# An antibody Fv at the helical surface of a Streptomyces BON domain-containing protein

The target was a BON domain-containing protein from Streptomyces, or possibly one domain of it: MPEGMLQGIVSRADLLKVFLRPDEDIEEEVRRTVVAYLFPAFSHAIHVNVHEGVVTLRGHVRDTSLVSVAVRLVRAVEGVVDVEPHLTGESTPPTSPESM

The starting Fv had these VH and VL sequences: VH: EVQLVESGAEVKKPGASVKVSCKASGYTGTVQFTHWVRQAPGQRLEWMGWIDADEGDTKYSQKFQDRVTITRDTSASTAYMELSSLRSEDTAIYYCARAEIHLSRGRIYFSPFAMQYWGQGTLVTVSS VL: QSALTQPASVSGSPGQSITISCTGTSSDIGRYNYVSWFQQHPGKAPKLMLYDVSKRPSGVSSRFSGSKSGNTASLTISGLQAEDEADYYCSSVAGNNRVVFGGGTKLTVL

Structure prediction before any mutation:
């Protein structure tokens, strides 16, 4: 990090903490904290994918009014670069079989 | 420390509208919801709706959805509740309340429904 | 969307414990853990005593505790004091992320 260093030489371990958080760790934290907290009834129907720090949320929720909350909470997770929400609302009982 | 300051008391005639403001200071959360809750004299608390302070999304009580509009001005840190077609039974104290979510070290503190901070209430009187 | 059911009043003597119930349905209390309890003294705004069933905000006495079982949430106040005399309201998330309050309980300290 040539021009970006503020003070002296930063160790490799310090850089690894900031820049190399594994995607699978991000995925588990998002699933455990954000998805399970905000959408407990739909946690199994929401798929979390993380690629190079970009989090994709895909699936169906009953009410989309908390999707923007989910995006903001995911963006606050350490290591997240960006969030791509693809969460859609579904009609409740009138349009779907109860076994869904 | 979050503080909520509501606009002053209002006296209205039936059929009019009222708009109450709620200015917040001391913003600290990752996500903030402003709720509006009213209480007629001697009656229970009654939830009217919420607004996401950042995104502007709203949810309204079924009872009020045809008459209430909740808005916000992000630059002024202020939420507004407007109730139209006022009736005498709308005489009440109208509270704003703030719920904040904090995410820290992989843990969520509070919820969008944990109304921790309250304004002092705005009395709206509807009389002929 | 019906109010959550609370007893209209409860009473206790100083030093005793009391419990206030809040009964909803499988669509609110039975489904979500977003249950809150509020204390309201006359002429004052409500004060949050518990959120997420059992969590206390900073500054709330540990004499206040909460739990739920099935469709019923409970607020327990131990070591009852005169200043606990107030109205108490529960709230829960209901369908479509709406909020519903209970009807309120007047606590009298004898």
């Amino acid at each position: 990090m040539p021009e970006g260093m503020l003070q002296g030489i930063v160790s490799r371990a310090d850089l690894l903490k900031v820049f190399l958080r594994p995607d699978e760790d991000i995925e588990e934290e998002v699933r455990r904290t954000v998805v399970a907290y905000l959408f407990p009834a739909f946690s199994h129907a929401i798929h979390v994918n993380v690629h190079e720090g970009v989090v994709t949320l895909r699936g169906h929720v009953r009410d989309t009014s908390l999707v923007s909350v989910a995006v903001r909470l995911v963006r606050a997770v350490e290591g997240v670069v960006d969030v791509e929400p693809h969460l859609t609302g579904e009609s409740t009982p009138p349009t779907s079989p109860e076994s869904m | 420390e979050v503080q909520l300051v509501e606009s002053g008391a209002e006296v209205k005639k039936p059929g009019a509208s009222v708009k109450v403001s709620c200015k917040a200071s001391g913003y600290t959360g990752t996500v903030q919801f402003t709720h509006w809750v009213r209480q007629a004299p001697g009656q229970r608390l009654e939830w009217m709706g919420w607004i996401d302070a950042d995104e502007g999304d709203t949810k309204y009580s079924q009872k009020f959805q045809d008459r209430v509009t909740i808005t916000r001005d992000t630059s002024a840190s202020t939420a507004y509740m407007e109730l139209s077609s006022l009736r005498s039974e709308d005489t009440a104290i109208y509270y704003c309340a703030r719920a904040e979510i904090h995410l820290s070290r992989g843990r969520i503190y509070f919820s969008p429904f944990a109304m921790q901070y309250w304004g002092q209430g705005t009395l709206v009187t509807v009389s002929s | 969307q019906s109010a959550l059911t609370q007893p209209a009043s409860v009473s206790g003597s100083p030093g005793q414990s009391i419990t206030i119930s809040c009964t909803g349905t499988s669509s609110d209390i039975g489904r979500y853990n977003y249950v809150s309890w509020f204390q309201q003294h006359p002429g004052k705004a409500p004060k949050l005593m518990l959120y997420d069933v059992s969590k206390r905000p900073s500054g709330v006495s540990s004499r206040f505790s909460g739990s739920k079982s099935g469709n019923t949430a409970s607020l327990t106040i131990s070591g009852l004091q005169a200043e606990d005399e107030a109205d108490y309201y529960c709230s829960s998330v209901a369908g479509n992320n709406r909020v519903v309050f209970g009807g309120g309980t007047k606590l009298t300290v004898l």

The site centred on a helical stretch of the target bearing Leu66, Ser68, Val69, Arg72, Leu73 and Ala76. VH covered its nonpolar side chains with CDR-H1 and CDR-H3 and met its polar ones with CDR-H2. VL reached the preceding loop, around target Arg62 and Ser65, and both chains contacted target Tyr37.

Residues are numbered sequentially along each chain, without a standard antibody scheme. All structures and outcomes described here were computed, and none was measured. Each round was built on and compared with the reference, meaning the best design up to that point.

## The VH loops around the central helix

Round 1 introduced VH p.Ala53Pro in CDR-H2, where the alanine had no steady contact with the target. The replacement was predicted to be harmful, and the starting design remained the reference. The variant could not be placed reliably on the target. Proline restricts the backbone, so it may have disturbed the flanking VH Asp52 and Asp54, both of which had formed salt bridges with target Arg72.

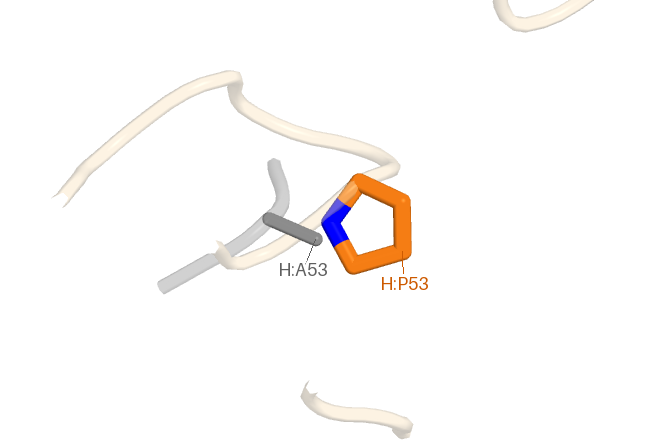
VH p.Ala53Pro is shown with the old side chain gray and the new one orange; target residues, blue in other close-ups, are too distant to be drawn. Dashes in these pictures mark polar contacts in a single prediction; some don't hold up in repeat predictions, and the text doesn't count them.

Round 2 combined VH p.Thr30Phe and VH p.Phe33Tyr in CDR-H1. Thr30 had rested against target Leu73, and Phe33 against target Leu66 and Val69. The pair was predicted to be deleterious and was dropped. No dependable binding geometry emerged. A bulky ring at position 30 or a hydroxyl pressed into a nonpolar patch could have been responsible, but their effects could not be separated.

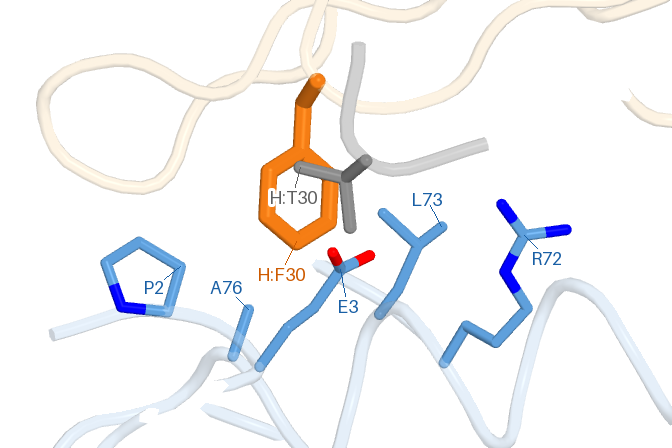
VH p.Thr30Phe is shown with target residues including Arg72, Leu73 and Ala76.

In round 3, VH p.Leu103Glu changed a CDR-H3 leucine that lay against target Leu73 and Ala76. The prediction was a harmful effect, so the leucine stayed. The variant's contacts were uncertain, although a carboxylate would plausibly pay for shedding water beside side chains that offer it no hydrogen bonds.

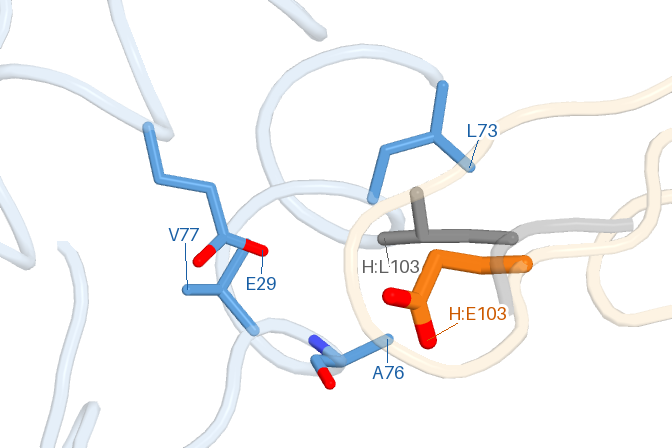
VH p.Leu103Glu is shown with target Glu29, Leu73, Ala76 and Val77.

## The CDR1 loops of VH and VL

Round 4 paired VH p.Val31Tyr with VL p.Arg31Asp. The valine had contacted target Val69, Arg72 and Leu73, while the arginine sat near the like charge of target Arg62. Together the replacements were predicted to be neutral, and the reference was unchanged. The modelled complex was too uncertain to interpret. Both changes may have mattered little, or relief of charge repulsion may have offset a cost of the larger ring.

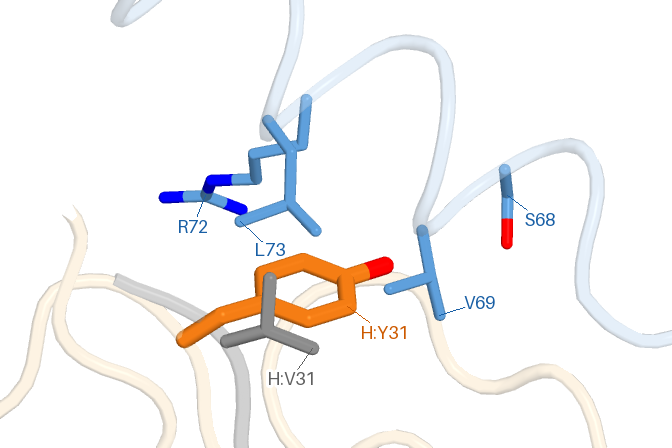
VH p.Val31Tyr is shown with target Ser68, Val69, Arg72 and Leu73.

Round 5 made VH p.Val31Glu and VH p.Phe33Arg, at residues that between them covered target Leu66, Val69, Arg72 and Leu73. This combination was predicted to be deleterious and was not kept. It yielded no trustworthy arrangement of the partners. Placing charges over a largely hydrophobic surface was a likely cause, though neither replacement was tested alone.

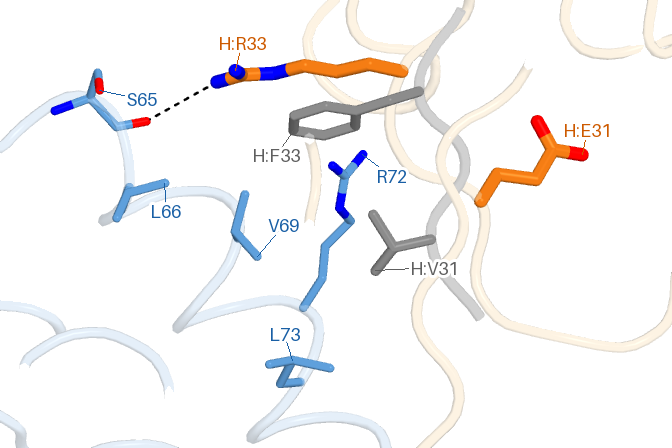
VH p.Val31Glu and VH p.Phe33Arg are shown with target Ser65, Leu66, Val69, Arg72 and Leu73.

Round 6 tested VH p.Val31Arg by itself, again removing the valine next to target Val69, Arg72 and Leu73. It was predicted to be harmful, and valine was retained. New contacts could not be assigned with confidence. Arginine may have been a poor match both for the nonpolar patch and for the positive charge of target Arg72.

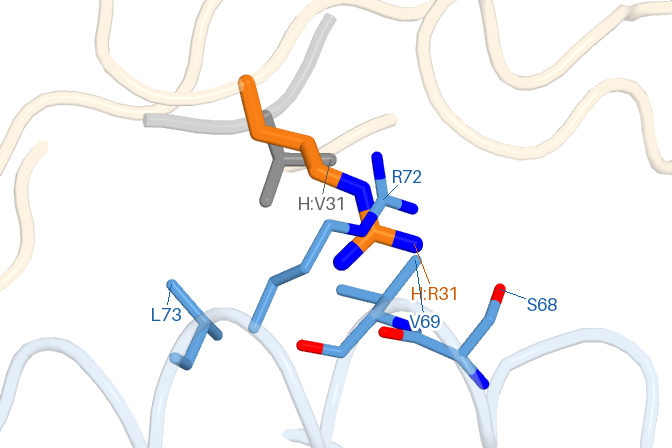
VH p.Val31Arg, laid onto the earlier design's pose, is shown with target Ser68, Val69, Arg72 and Leu73.

## Contacts with target Tyr37, Ser68 and Leu73

In round 7, VL p.Asp52Trp replaced a CDR-L2 aspartate that was hydrogen-bonded to target Tyr37. A deleterious effect was predicted, leaving the starting design as the reference. How the variant would sit on the target was unclear. Tryptophan cannot accept a hydrogen bond as a carboxylate does, and its bulk may also have crowded the tyrosine.

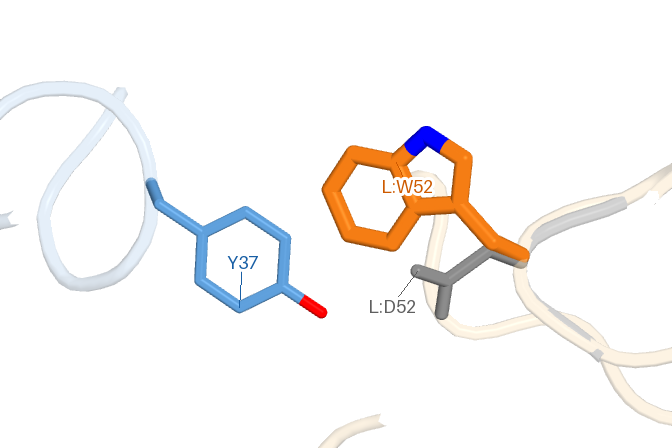
VL p.Asp52Trp, laid onto the earlier design's pose, is shown with target Tyr37.

Round 8 brought together VH p.Thr30Ile and VH p.Asp57Asn. The threonine had touched target Leu73, and the aspartate, in CDR-H2, had hydrogen-bonded to target Ser68. The pair was predicted to be beneficial, and this variant became the reference. Ile30 lay against both Arg72 and Leu73 of the target, while Asn57 bonded to the backbone of target Ser65. VH Val31 and Leu103 lost their contacts with target Leu73. Isoleucine offers more nonpolar surface than threonine without the bulk of phenylalanine, and asparagine can donate hydrogen bonds where aspartate normally cannot. Either feature, or both, could have produced the gain.

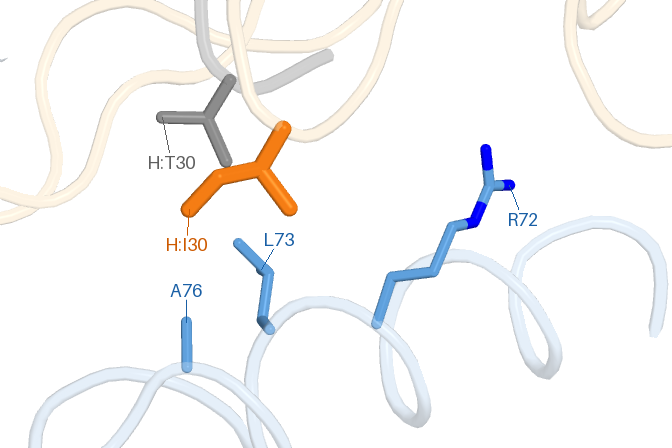
VH p.Thr30Ile is shown with target Arg72, Leu73 and Ala76.

## The VL side of the interface

Round 9 introduced VL p.Val93Gly at a CDR-L3 position with no persistent target contact. The change was predicted to be harmful and was discarded. Glycine did not engage the target either, but VH Phe113 lost its contact with target Leu66. This suggested that the valine supported the interface indirectly, perhaps by steadying neighbouring loops.

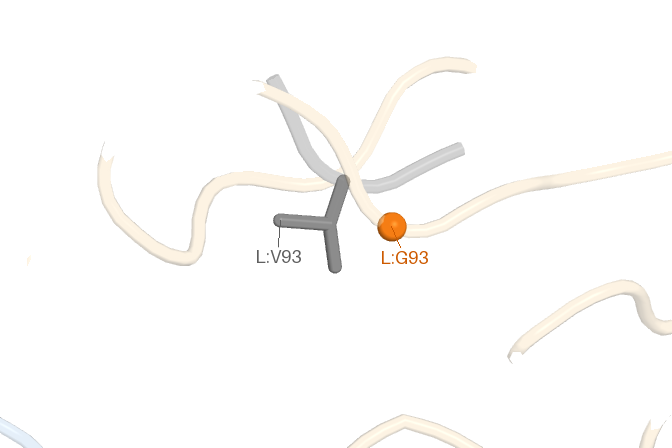
VL p.Val93Gly is shown with no target residue near enough to be drawn.

In round 10, VL p.Arg31Gly removed the CDR-L1 arginine that stood close to target Arg62. Predicted to be helpful, it was carried into the reference. Gly31 only grazed target Ala41, so the benefit probably came from ending the repulsion between the arginines. Aspartate had also removed that positive charge in round 4, but the accompanying VH replacement may have masked any gain.

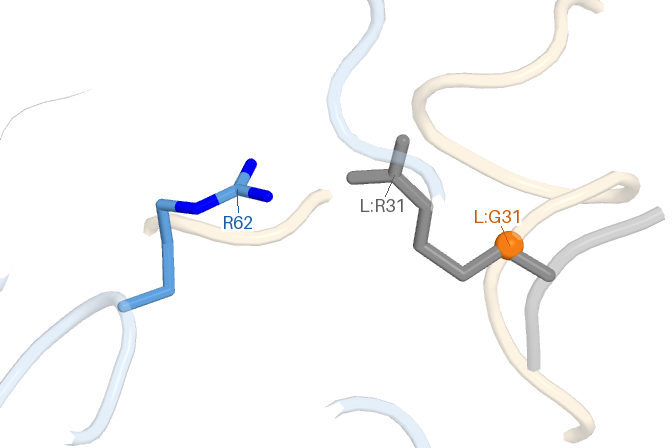
VL p.Arg31Gly is shown with target Arg62.

## CDR-H2 and the polar edge of the site

Round 11 made VH p.Glu55Ala, where the glutamate had leaned on target Ser68. This replacement was predicted to be beneficial, and the reference was updated. Ala55 made only marginal contact with target Ser68 and Arg72, but VH Asp52 gained a hydrogen bond to Ser68. VL Asp52 lost its close packing with target Tyr37 while keeping its hydrogen bond. Trimming the glutamate may have eased crowding or charge repulsion in this acidic loop, letting VH Asp52 settle against the helix.

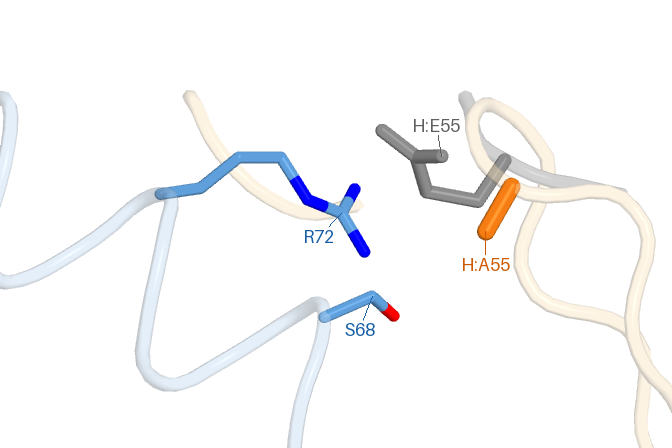
VH p.Glu55Ala is shown with target Ser68 and Arg72.

Round 12 combined VH p.Ala55Ser with VL p.Gly95Ser in CDR-L3. The alanine had brushed target Ser68 and Arg72, and the glycine had brushed target Arg62 and Asp63. The two were predicted to be deleterious together, and neither was adopted. Ser55 stayed in faint contact with target Ser68, and Ser95 settled against target Arg62. However, hydrogen bonds from VH Asn57 to the target Ser65 backbone and from VL Asn97 to target Asp63 disappeared, as did the contact of VL Tyr32 with target Pro40. Loop shifts caused by either serine might explain these losses.

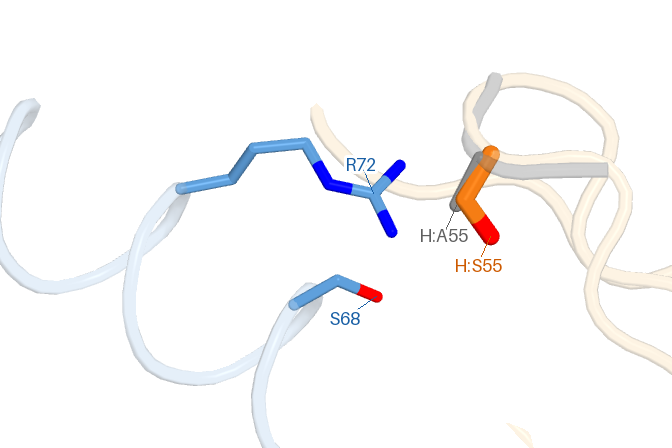
VH p.Ala55Ser is shown with target Ser68 and Arg72.

In round 13, VH p.Trp50Tyr exchanged the aromatic residue lying against target Ser65. It was predicted to be strongly harmful, and the reference kept its tryptophan. Tyrosine scarcely reached Ser65. VH Asp52 lost its hydrogen bond to target Ser68, and VL Asn97 its bond to target Asp63, although VH Ile30 gained contact with target Arg72. The larger indole probably filled space in a way that kept the surrounding polar groups aligned.

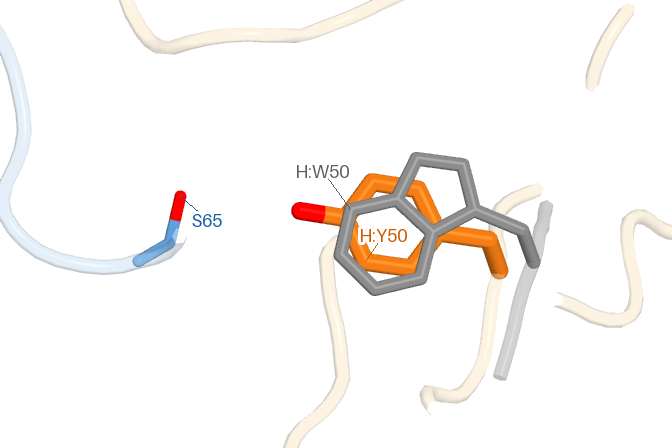
VH p.Trp50Tyr is shown with target Ser65.

Round 14 applied VH p.Asp54Glu to a salt-bridge partner of target Arg72. The replacement was predicted to be harmless but offered no clear gain, so the reference stood. Glu54 preserved the salt bridge and also lay along the arginine, while VH Asp52 lost its hydrogen bond to target Ser68. Charge appeared to matter more here than side-chain length.

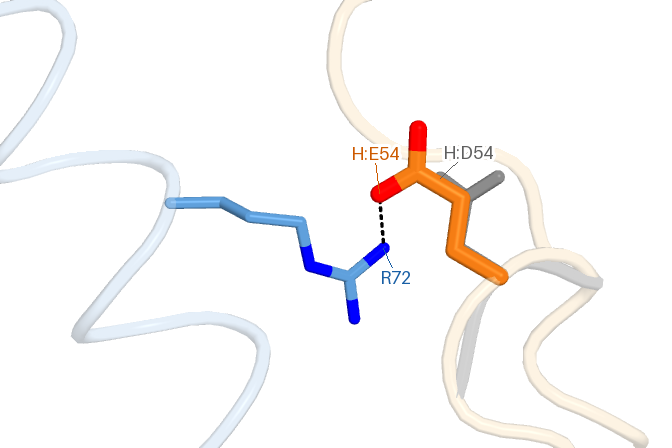
VH p.Asp54Glu is shown with target Arg72.

## VH packing around target Tyr37 and Val69

Round 15 introduced VH p.Ser111Val in CDR-H3, where the serine sat against target Tyr37. The predicted effect was deleterious, and serine was retained. Valine made only slight contact with Tyr37, and nearby contacts were redistributed. VH Ile108 reached target Ala76, and VH Phe110 reached target Val69 and Leu73. Meanwhile VH Ile30 and Ile101 parted from target Leu73, and VH Leu103 from target Ala76. The branched side chain may have pushed the loop into a less favourable fit.

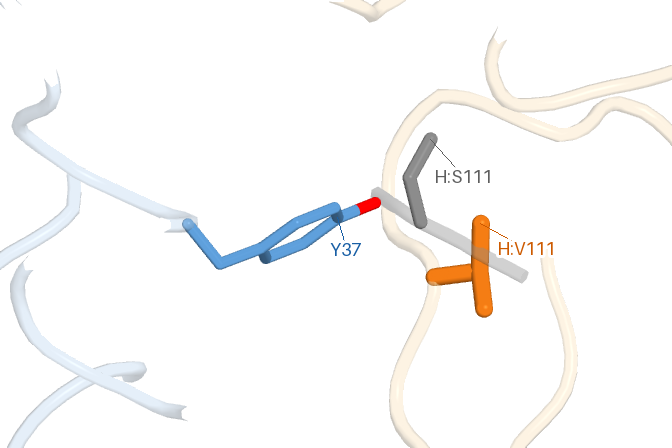
VH p.Ser111Val is shown with target Tyr37.

Round 16 joined VH p.Phe33Leu to VH p.Asp54Glu. The phenylalanine had covered target Leu66 and Val69, and the aspartate had paired with target Arg72. The combination was predicted to be neutral and did not displace the reference. Leu33 only skimmed Leu66 and Val69, while Glu54 behaved as in round 14. New contacts of VH Val31 with target Leu73 and of VH Trp50 with target Leu66 may have compensated for the smaller side chain.

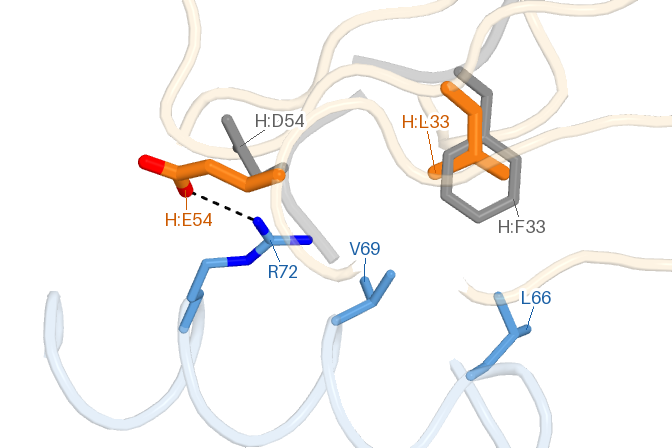
VH p.Phe33Leu and VH p.Asp54Glu are shown with target Leu66, Val69 and Arg72.

## The interface as a whole

The best design was the reference established in round 11, carrying VH p.Thr30Ile, p.Glu55Ala and p.Asp57Asn together with VL p.Arg31Gly. It was predicted to be far better than the starting Fv, and its interface was modelled with moderate confidence.

Its sequences were: VH: EVQLVESGAEVKKPGASVKVSCKASGYTGIVQFTHWVRQAPGQRLEWMGWIDADAGNTKYSQKFQDRVTITRDTSASTAYMELSSLRSEDTAIYYCARAEIHLSRGRIYFSPFAMQYWGQGTLVTVSS VL: QSALTQPASVSGSPGQSITISCTGTSSDIGGYNYVSWFQQHPGKAPKLMLYDVSKRPSGVSSRFSGSKSGNTASLTISGLQAEDEADYYCSSVAGNNRVVFGGGTKLTVL

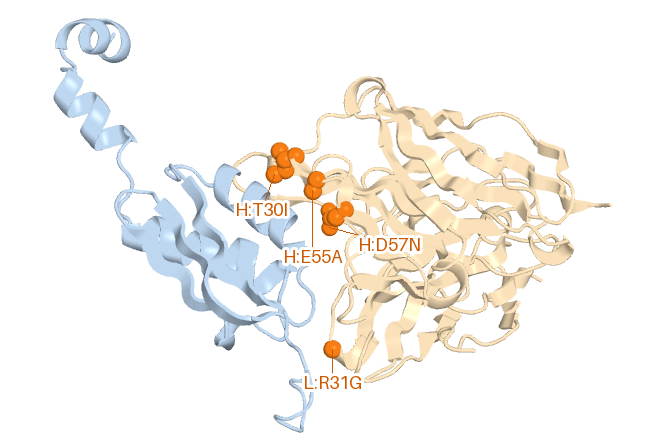
The whole final complex is shown with the target pale blue, the binder pale orange and the side chains that differ from the start as orange spheres.

The predictions favoured a nonpolar cover for target Leu66, Val69, Leu73 and Ala76, supplied by VH Ile30, Val31, Phe33, Ile101, Leu103 and Phe113. Beside it, they favoured acidic residues at VH 52 and 54 facing target Arg72, and a tryptophan at VH 50 against target Ser65. Polar side chains at VH Asn57, VH Lys59 and VL Asn97 held the target loop at Asp63 and Ser65. Target Tyr37 was best met by a small serine at VH 111 and by hydrogen bonds with VL Asp52, VL Tyr34 and the backbone of VH Phe110. At the rim, small uncharged residues were preferred, namely alanine at VH 55 and glycine at VL 31.

The predictions argued against charges over the hydrophobic face, a positive residue near target Arg62, added bulk beside target Tyr37 and a smaller ring at VH 50. They also disfavoured proline at VH 53 and glycine at VL 93, positions that seemed to shape the binding loops without steadily touching the target.